# Design review: a minibinder for a Ruminococcus GIY-YIG nuclease family protein

The starting design is a 65-residue, three-helix minibinder set against a GIY-YIG nuclease family protein from Ruminococcus sp.

Target sequence: MYYVYILRCSGDRLYTGITTDPARRLREHSGDCAGGAKFTRAYKPDSYEALWQTDTRSRAQSLEYRIKKLERSRKTALIADNSLMEEYFGAELSGAFTRLSVSDKEI

Starting binder sequence: GEEELFRMLMAQFNNDQGIAPSLREDFRAFLALMREQGKDNRSPEEMLAMFHDFLDYLEAQNDQQ

A model of the two together, with the target as the first chain:
């Protein structure tokens, strides 16, 4: 399984990425190790704001890229209202994803 | 060259490496930009990392709005 995520980081910054293991990826972004992204080394991550699941890396990378291109206001709207997935990205791509709850256990 | 690098990176997709087909045109545009700046003589791995860094940079810029 592949996951697309939006992290909230220090300074109220948002970062989008993909992973096969969201719990491990959050630890990697938080750690002082070479596995973290350059962005998250400067802006320490707090928690996932959004998490989507799909079955192929291709779909995950496609969604990641499109979310990275969104202006902040659209990104925060998408976090709050998943129906915008279809409006922003079309039914074919959005239909390949399942939105997961992040409020139950930090993943 | 640029076209050879593009084809190599696209061909590696099936092993969870390289660039997804849906990003093909964006990656091609990125490679053309790097060639204009004289930065296209790097390894495929470096160019992939540079593309990911470029996407992260664009996200950071959009996040400030």
């Amino acid at each position: 399984m592949y996951y697309v995520y939006i992290l909230r980081c220090s300074g109220d910054r948002l970062y989008t990425g993909i992973t096969t293991d969201p719990a491990r990826r959050l630890r990697e972004h938080s750690g002082d190790c070479a596995g973290g992204a350059k962005f998250t080394r400067a802006y320490k991550p707090d928690s996932y704001e959004a998490l989507w699941q799909t079955d192929t890396r291709s779909r995950a990378q496609s969604l990641e890229y499109r979310i990275k291109k969104l202006e902040r206001s659209r990104k925060t709207a998408l976090i709050a209202d998943n129906s915008l997935m279809e409006e922003y990205f079309g039914a074919e791509l959005s239909g390949a994803f399942t939105r997961l709850s992040v409020s139950d256990k930090e993943i | 060259g640029e076209e050879e690098l593009f084809r190599m990176l696209m061909a590696q997709f099936n092993n969870d490496q390289g660039i997804a087909p849906s990003l093909r045109e964006d990656f091609r545009a990125f490679l053309a930009l790097m060639r204009e700046q004289g930065k296209d003589n790097r390894s495929p791995e470096e160019m992939l990392a540079m593309f990911h860094d470029f996407l992260d940079y664009l996200e950071a810029q959009n996040d400030q709005q």

The binder's first two helices lie against the target helix bearing S58, Q61, S62 and Y65. Its third helix and tail present acidic residues to the target's K38, K68, R72 and K75, and reach the strand from R13 to T16.

All structures, and all verdicts on binding, are computed rather than measured. Each variant is built from and compared with the best design so far, called the template.

## 1. S to P at position 22

The binder's S22, in helix 2, hydrogen-bonds to the target's S62. Proline here is predicted to strengthen binding greatly, and this variant becomes the template.

The binder shifts, and the P22 backbone hydrogen-bonds to the target's Y65. Binder F13 now rests on target Q61 and binder E59 on target K75, while contacts with the target's Y2 and R57 disappear. The gain probably comes from this reseating.

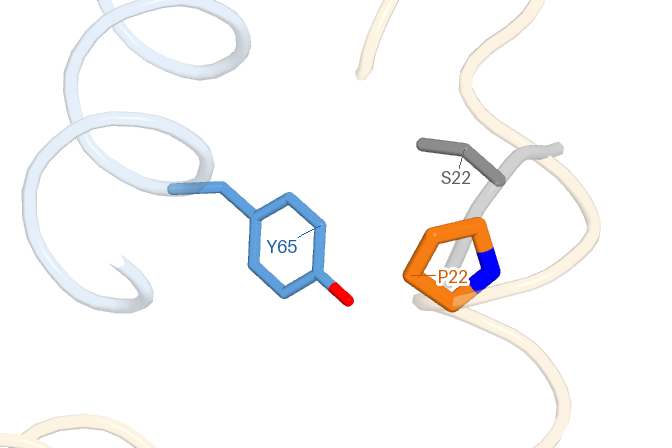
S to P at position 22 near target Y65, old binder overlaid on the new pose, with the old side chain gray, the new orange and target residues blue. Each close-up shows one of several predicted models, with close polar atoms joined by dashes; a bond that most other predictions lack is treated as absent in the text.

## 2. Q to F at position 12

The binder's Q12, in helix 1, makes a backbone hydrogen bond to the target's S58. With phenylalanine, the modelled binder holds the target far more loosely, so the template stays.

F12 finds no lasting partner. The binder moves, and its F13 and P22 lose their contacts with the target's Q61 and Y65. The bulky ring may favor a poorer placement.

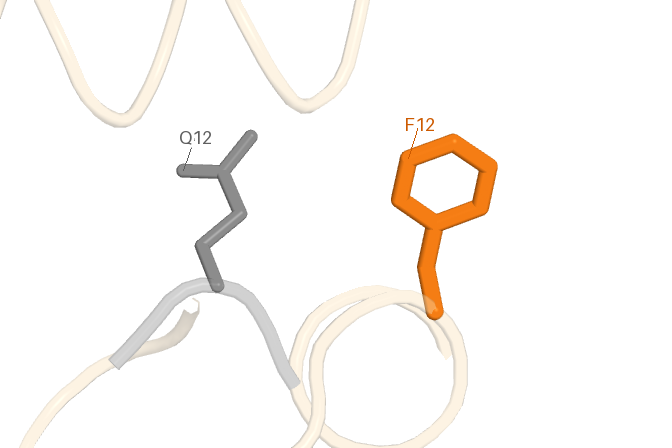
Q to F at position 12, old binder overlaid on the new pose, with no target residue near enough to draw.

## 3. D to E at position 63

In the binder's tail, D63 touches the target's R13, hydrogen-bonds to its L14 backbone and pairs with its R72. Predicted binding is diminished in the glutamate mutant, which is dropped.

E63 keeps the L14 and R72 bonds and adds a salt bridge to target K75, but leaves R13. Binder E59 also stops packing against K75. The longer acid may intrude on its neighbor's partner.

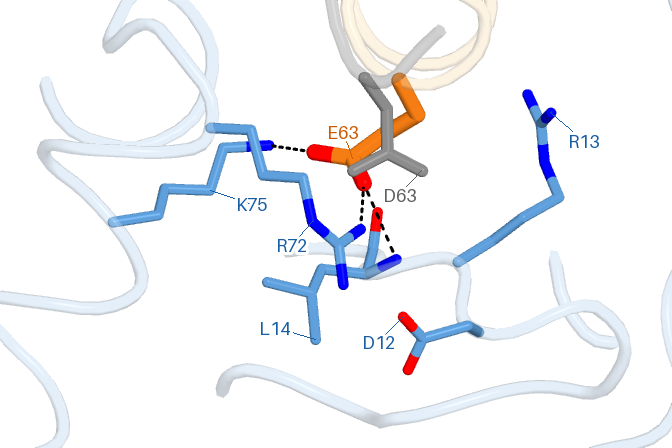
D to E at position 63, with target D12, R13, L14, R72 and K75.

## 4. E to D at position 59

The binder's E59, in helix 3, lies against the target's Y15 and T16, hydrogen-bonds to the T16 backbone and side chain, and forms salt bridges with K68 and K75. The aspartate variant is a far weaker predicted hit than the template and is discarded.

No reliable placement emerges. Aspartate keeps the charge but is one carbon shorter, so it probably cannot reach T16.

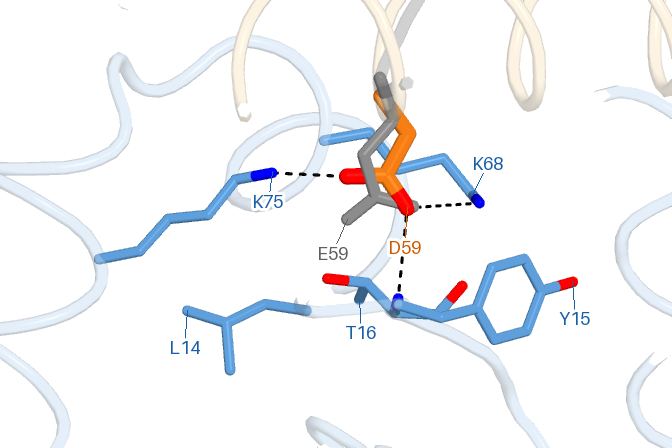
E to D at position 59, with target L14, Y15, T16, K68 and K75.

## 5. P to A at position 22

The binder's P22 hydrogen-bonds through its backbone to the target's Y65. Introducing alanine sharply lowers predicted affinity, so proline stays.

The binder shifts and A22 only grazes Y65. The contacts that binder F13 and E59 gained with proline are lost too. Alanine apparently fails to hold the seating that allows the Y65 bond.

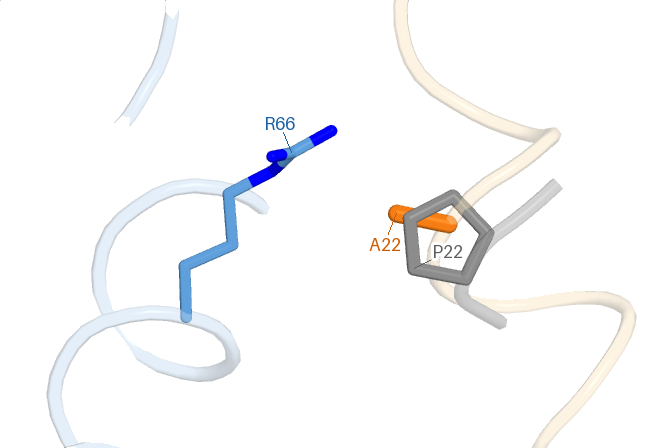
P to A at position 22 near target R66, old binder overlaid on the new pose.

## 6. E to Q at position 59

The binder's E59 combines hydrogen bonds to the target's T16 with salt bridges to its K68 and K75. Glutamine strengthens predicted binding, giving a new template.

Q59 gives up the salt bridges but keeps the T16 bonds and the packing against Y15, T16 and K68. Elsewhere, binder N14 engages target S58 and R59, binder D16 bonds to target S62, and binder D63 leaves target R13. Taken with the aspartate result, this suggests that reach matters more than charge.

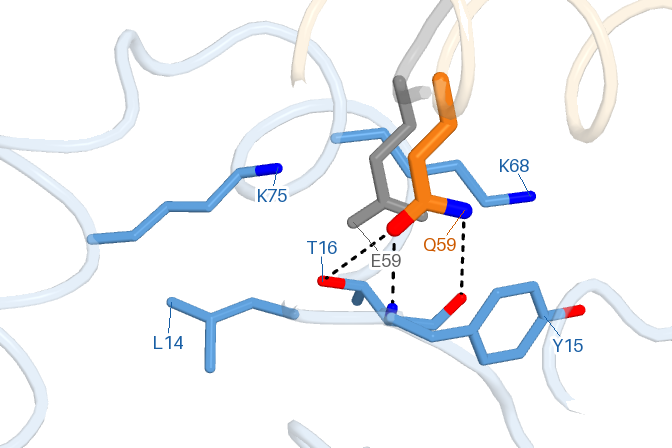
E to Q at position 59, with target L14, Y15, T16, K68 and K75.

## 7. M to L at position 50

The binder's M50, in helix 3, only brushes the target's K38 and F39. With leucine, the binder is expected to bind far more loosely, and the mutation is dropped.

The model cannot settle on a bound position. Such faint contacts do not explain this, though a branched side chain might disturb the binder's own packing.

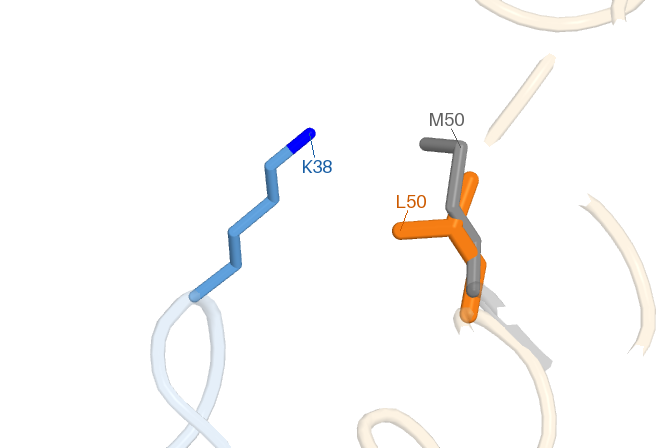
M to L at position 50 near target K38, with the variant overlaid on the template's pose.

## 8. M to I at position 50, Y to L at position 57 and D to S at position 63

In helix 3 of the binder, M50 skims the target's K38 and F39, and Y57 rests on F39. In the tail, D63 pairs with the target's R72. Computed binding is greatly diminished in the triple mutant, and the template stands.

The complex has no dependable arrangement. An aromatic ring and a charge are removed as position 50 changes, so no single mutation can be blamed.

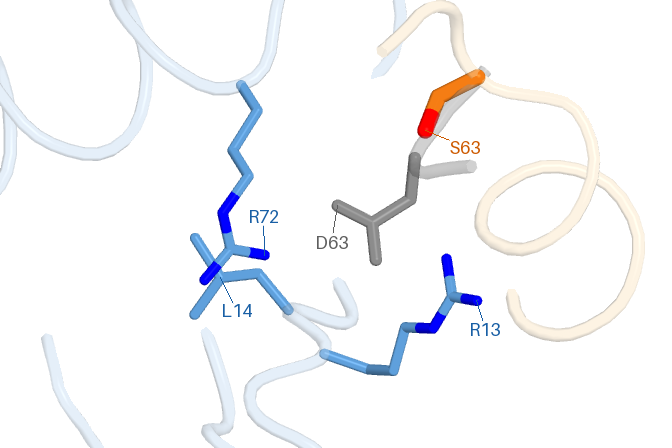
D to S at position 63, with target R13, L14 and R72.

## 9. L to R at position 23

The binder's L23, in helix 2, lies against the target's Y65 and hydrogen-bonds to it through the backbone. The arginine variant is a much weaker predicted hit and is set aside.

Its docking is uncertain. Arginine probably covers the tyrosine ring less well, and it brings positive charge near the target's K69.

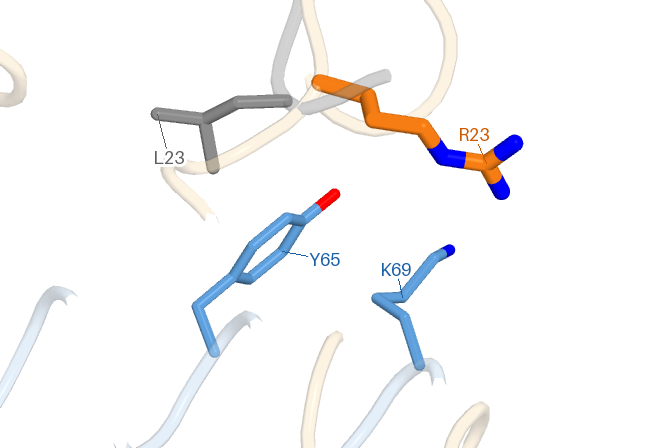
L to R at position 23 near target Y65 and K69, with the variant overlaid on the template's pose.

## 10. L to N at position 55

The binder's L55 also contacts the target's Y65, from helix 3. Introducing asparagine lowers computed affinity steeply, so leucine is kept.

No trustworthy complex results. A small polar amide likely makes a poor cover for the ring, and asparagine also suits helices less well.

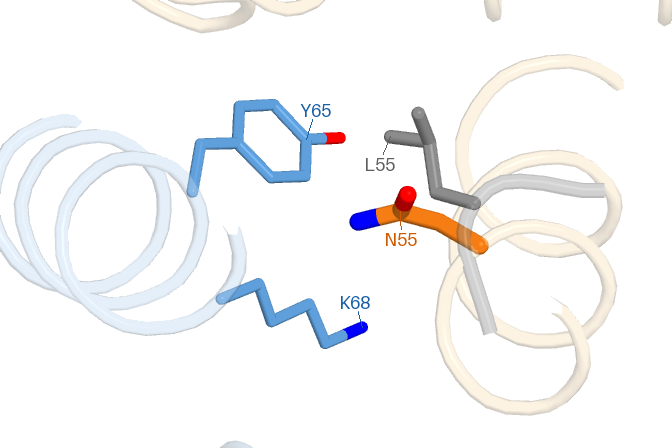
L to N at position 55, with target Y65 and K68.

## 11. I to W at position 19

The binder's I19, in helix 2, sits against the target's Y65 and R66. Tryptophan greatly weakens predicted binding and is not carried forward.

W19 keeps both partners and reaches target K69, while binder A60 and N62 gain contacts with target F39 and K68. However, binder N14 and D16 lose packing against target R59 and S62. The large ring may pry that loop away, though the contacts hardly explain so large a loss.

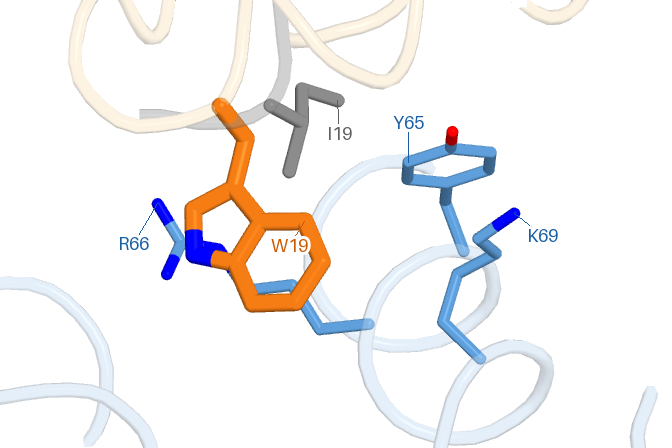
I to W at position 19, with target Y65, R66 and K69.

## 12. L to I at position 33

The binder's L33, in helix 2, makes only glancing contact with the target's F39. With isoleucine, the binder is predicted to bind much more loosely, so the template is unchanged.

The model finds no firm placement, which that light contact does not explain. Branching next to the backbone may strain the helix or its packing.

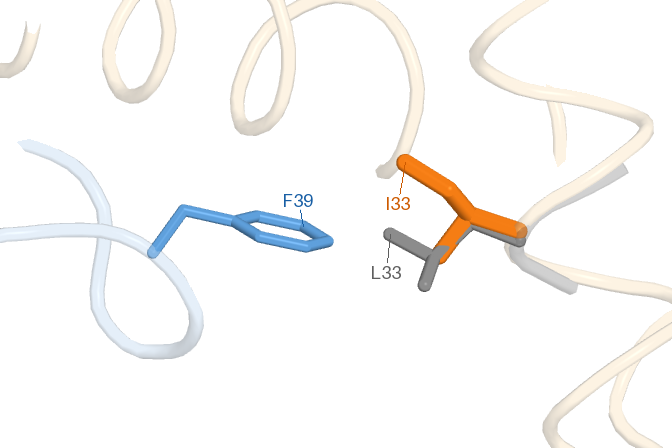
L to I at position 33 near target F39, with the variant overlaid on the template's pose.

## 13. N to E at position 14

The binder's N14, in the loop after helix 1, hydrogen-bonds to the target's S58 and touches S58 and R59. Predicted binding is severely diminished in the glutamate mutant, which is discarded.

No convincing bound position appears, despite the nearby positive charge of R59. Asparagine readily adopts backbone angles that glutamate disfavors, so the loop's shape may be at stake.

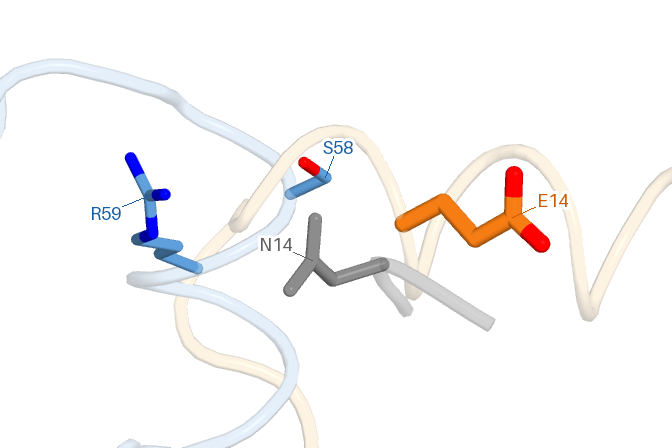
N to E at position 14 near target S58 and R59, with the variant overlaid on the template's pose.

## 14. N to G at position 14, Q to E at position 59 and A to L at position 60

The binder's loop residue N14 contacts the target's S58 and R59. In helix 3, Q59 bonds to the target's T16, and A60 has no consistent partner. This variant is a stronger predicted hit and becomes the template.

G14 scarcely meets S58, while E59 keeps the T16 bonds and restores the salt bridges to target K68 and K75. L60 nestles against target Y15, T40 and Y43, with a backbone hydrogen bond to R13. Binder F13 gains a backbone bond to target S62, and binder D63 packs against target R72.

Leucine plausibly fills an unused patch and glycine may suit the turn, but their contributions cannot be separated from each other or from the restored glutamate.

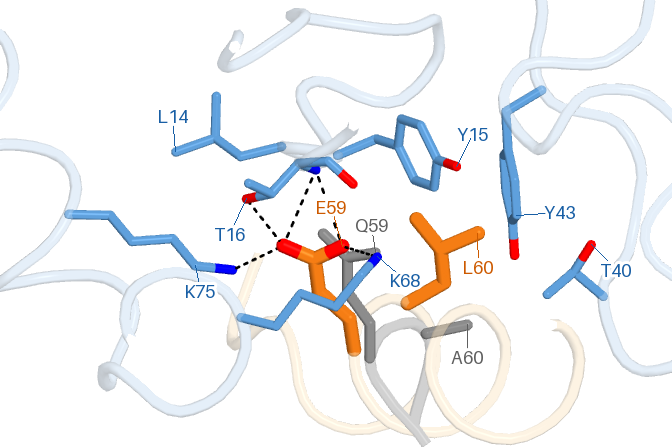
Q to E at position 59 and A to L at position 60, with target L14, Y15, T16, T40, Y43, K68 and K75.

## 15. P to D at position 22

The binder's P22 still makes its backbone hydrogen bond to the target's Y65. Introducing aspartate keeps predicted affinity about the same, and the template retains proline.

D22 preserves that bond and also leans on Y65. Proline and aspartate both make the bond, whereas serine and alanine in earlier backgrounds do not, suggesting that backbone placement matters more than the proline ring itself.

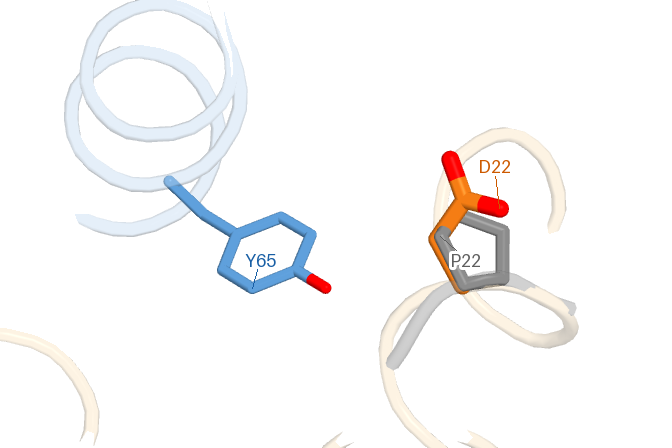
P to D at position 22, with target Y65.

## 16. F to Y at position 13

The binder's F13, in helix 1, rests on the target's Q61 and Y65, with a backbone hydrogen bond to S62. Tyrosine leaves predicted binding essentially unchanged, so phenylalanine stays.

Y13 keeps these contacts and adds packing against S62, while binder L60 loses its bond to target R13. The ring seems to do the work, with no evident benefit from the hydroxyl.

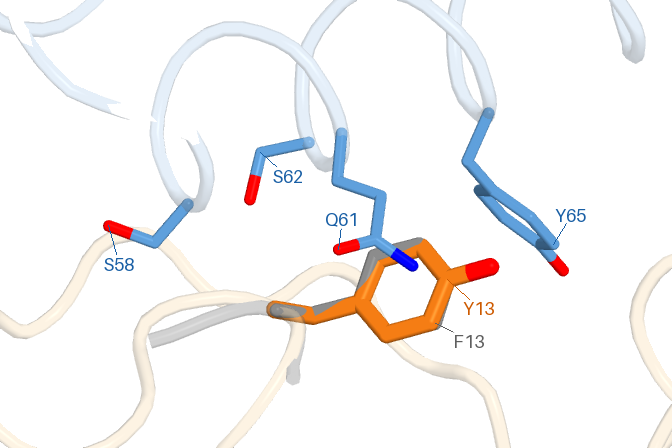
F to Y at position 13, with target S58, Q61, S62 and Y65.

## The best design and what the target wants

Variant 14 is the best overall, with a confidently modelled interface and far better predicted binding than the start. It carries N to G at position 14, S to P at position 22 and A to L at position 60, with position 59 back at its original E.

Final binder sequence: GEEELFRMLMAQFGNDQGIAPPLREDFRAFLALMREQGKDNRSPEEMLAMFHDFLDYLELQNDQQ

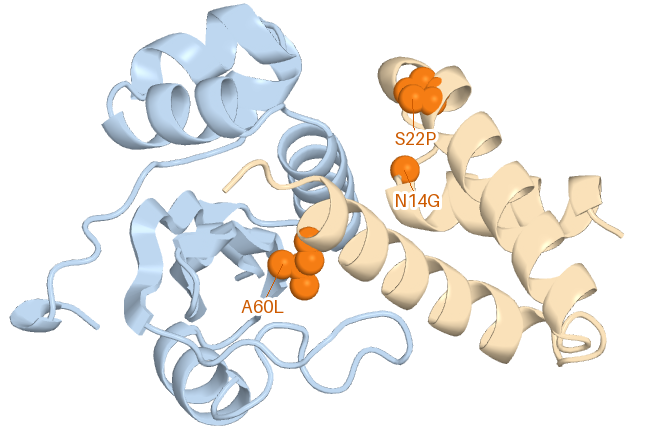
The final complex, target pale blue and binder pale orange, with side chains that differ from the start as orange spheres.

The predictions favor surrounding the target's Y65 with nonpolar binder residues: F or Y at 13, I at 19, and L at 23 and 55. P or D at binder position 22 supports a backbone bond to the same tyrosine. The target's F39 is covered by binder F30, L33, M34, F54 and Y57, most of them never varied alone.

At binder position 59, they favor E or Q, long enough to hydrogen-bond to target T16. Binder L60 against target Y15, T40 and Y43 belongs to the best combination, as does G14, though neither is tested alone. Acidic binder residues D16, D26, D56 and D63 pair with target R66, K69, K68 and R72, respectively.

The predictions disfavor bulky rings at binder positions 12 and 19, R at 23, N at 55, A or S at 22, E at 14, and shortening 59 or lengthening 63. Even the conservative swaps at 33 and 50 fare badly, so light contact with the target does not make a position safe to change.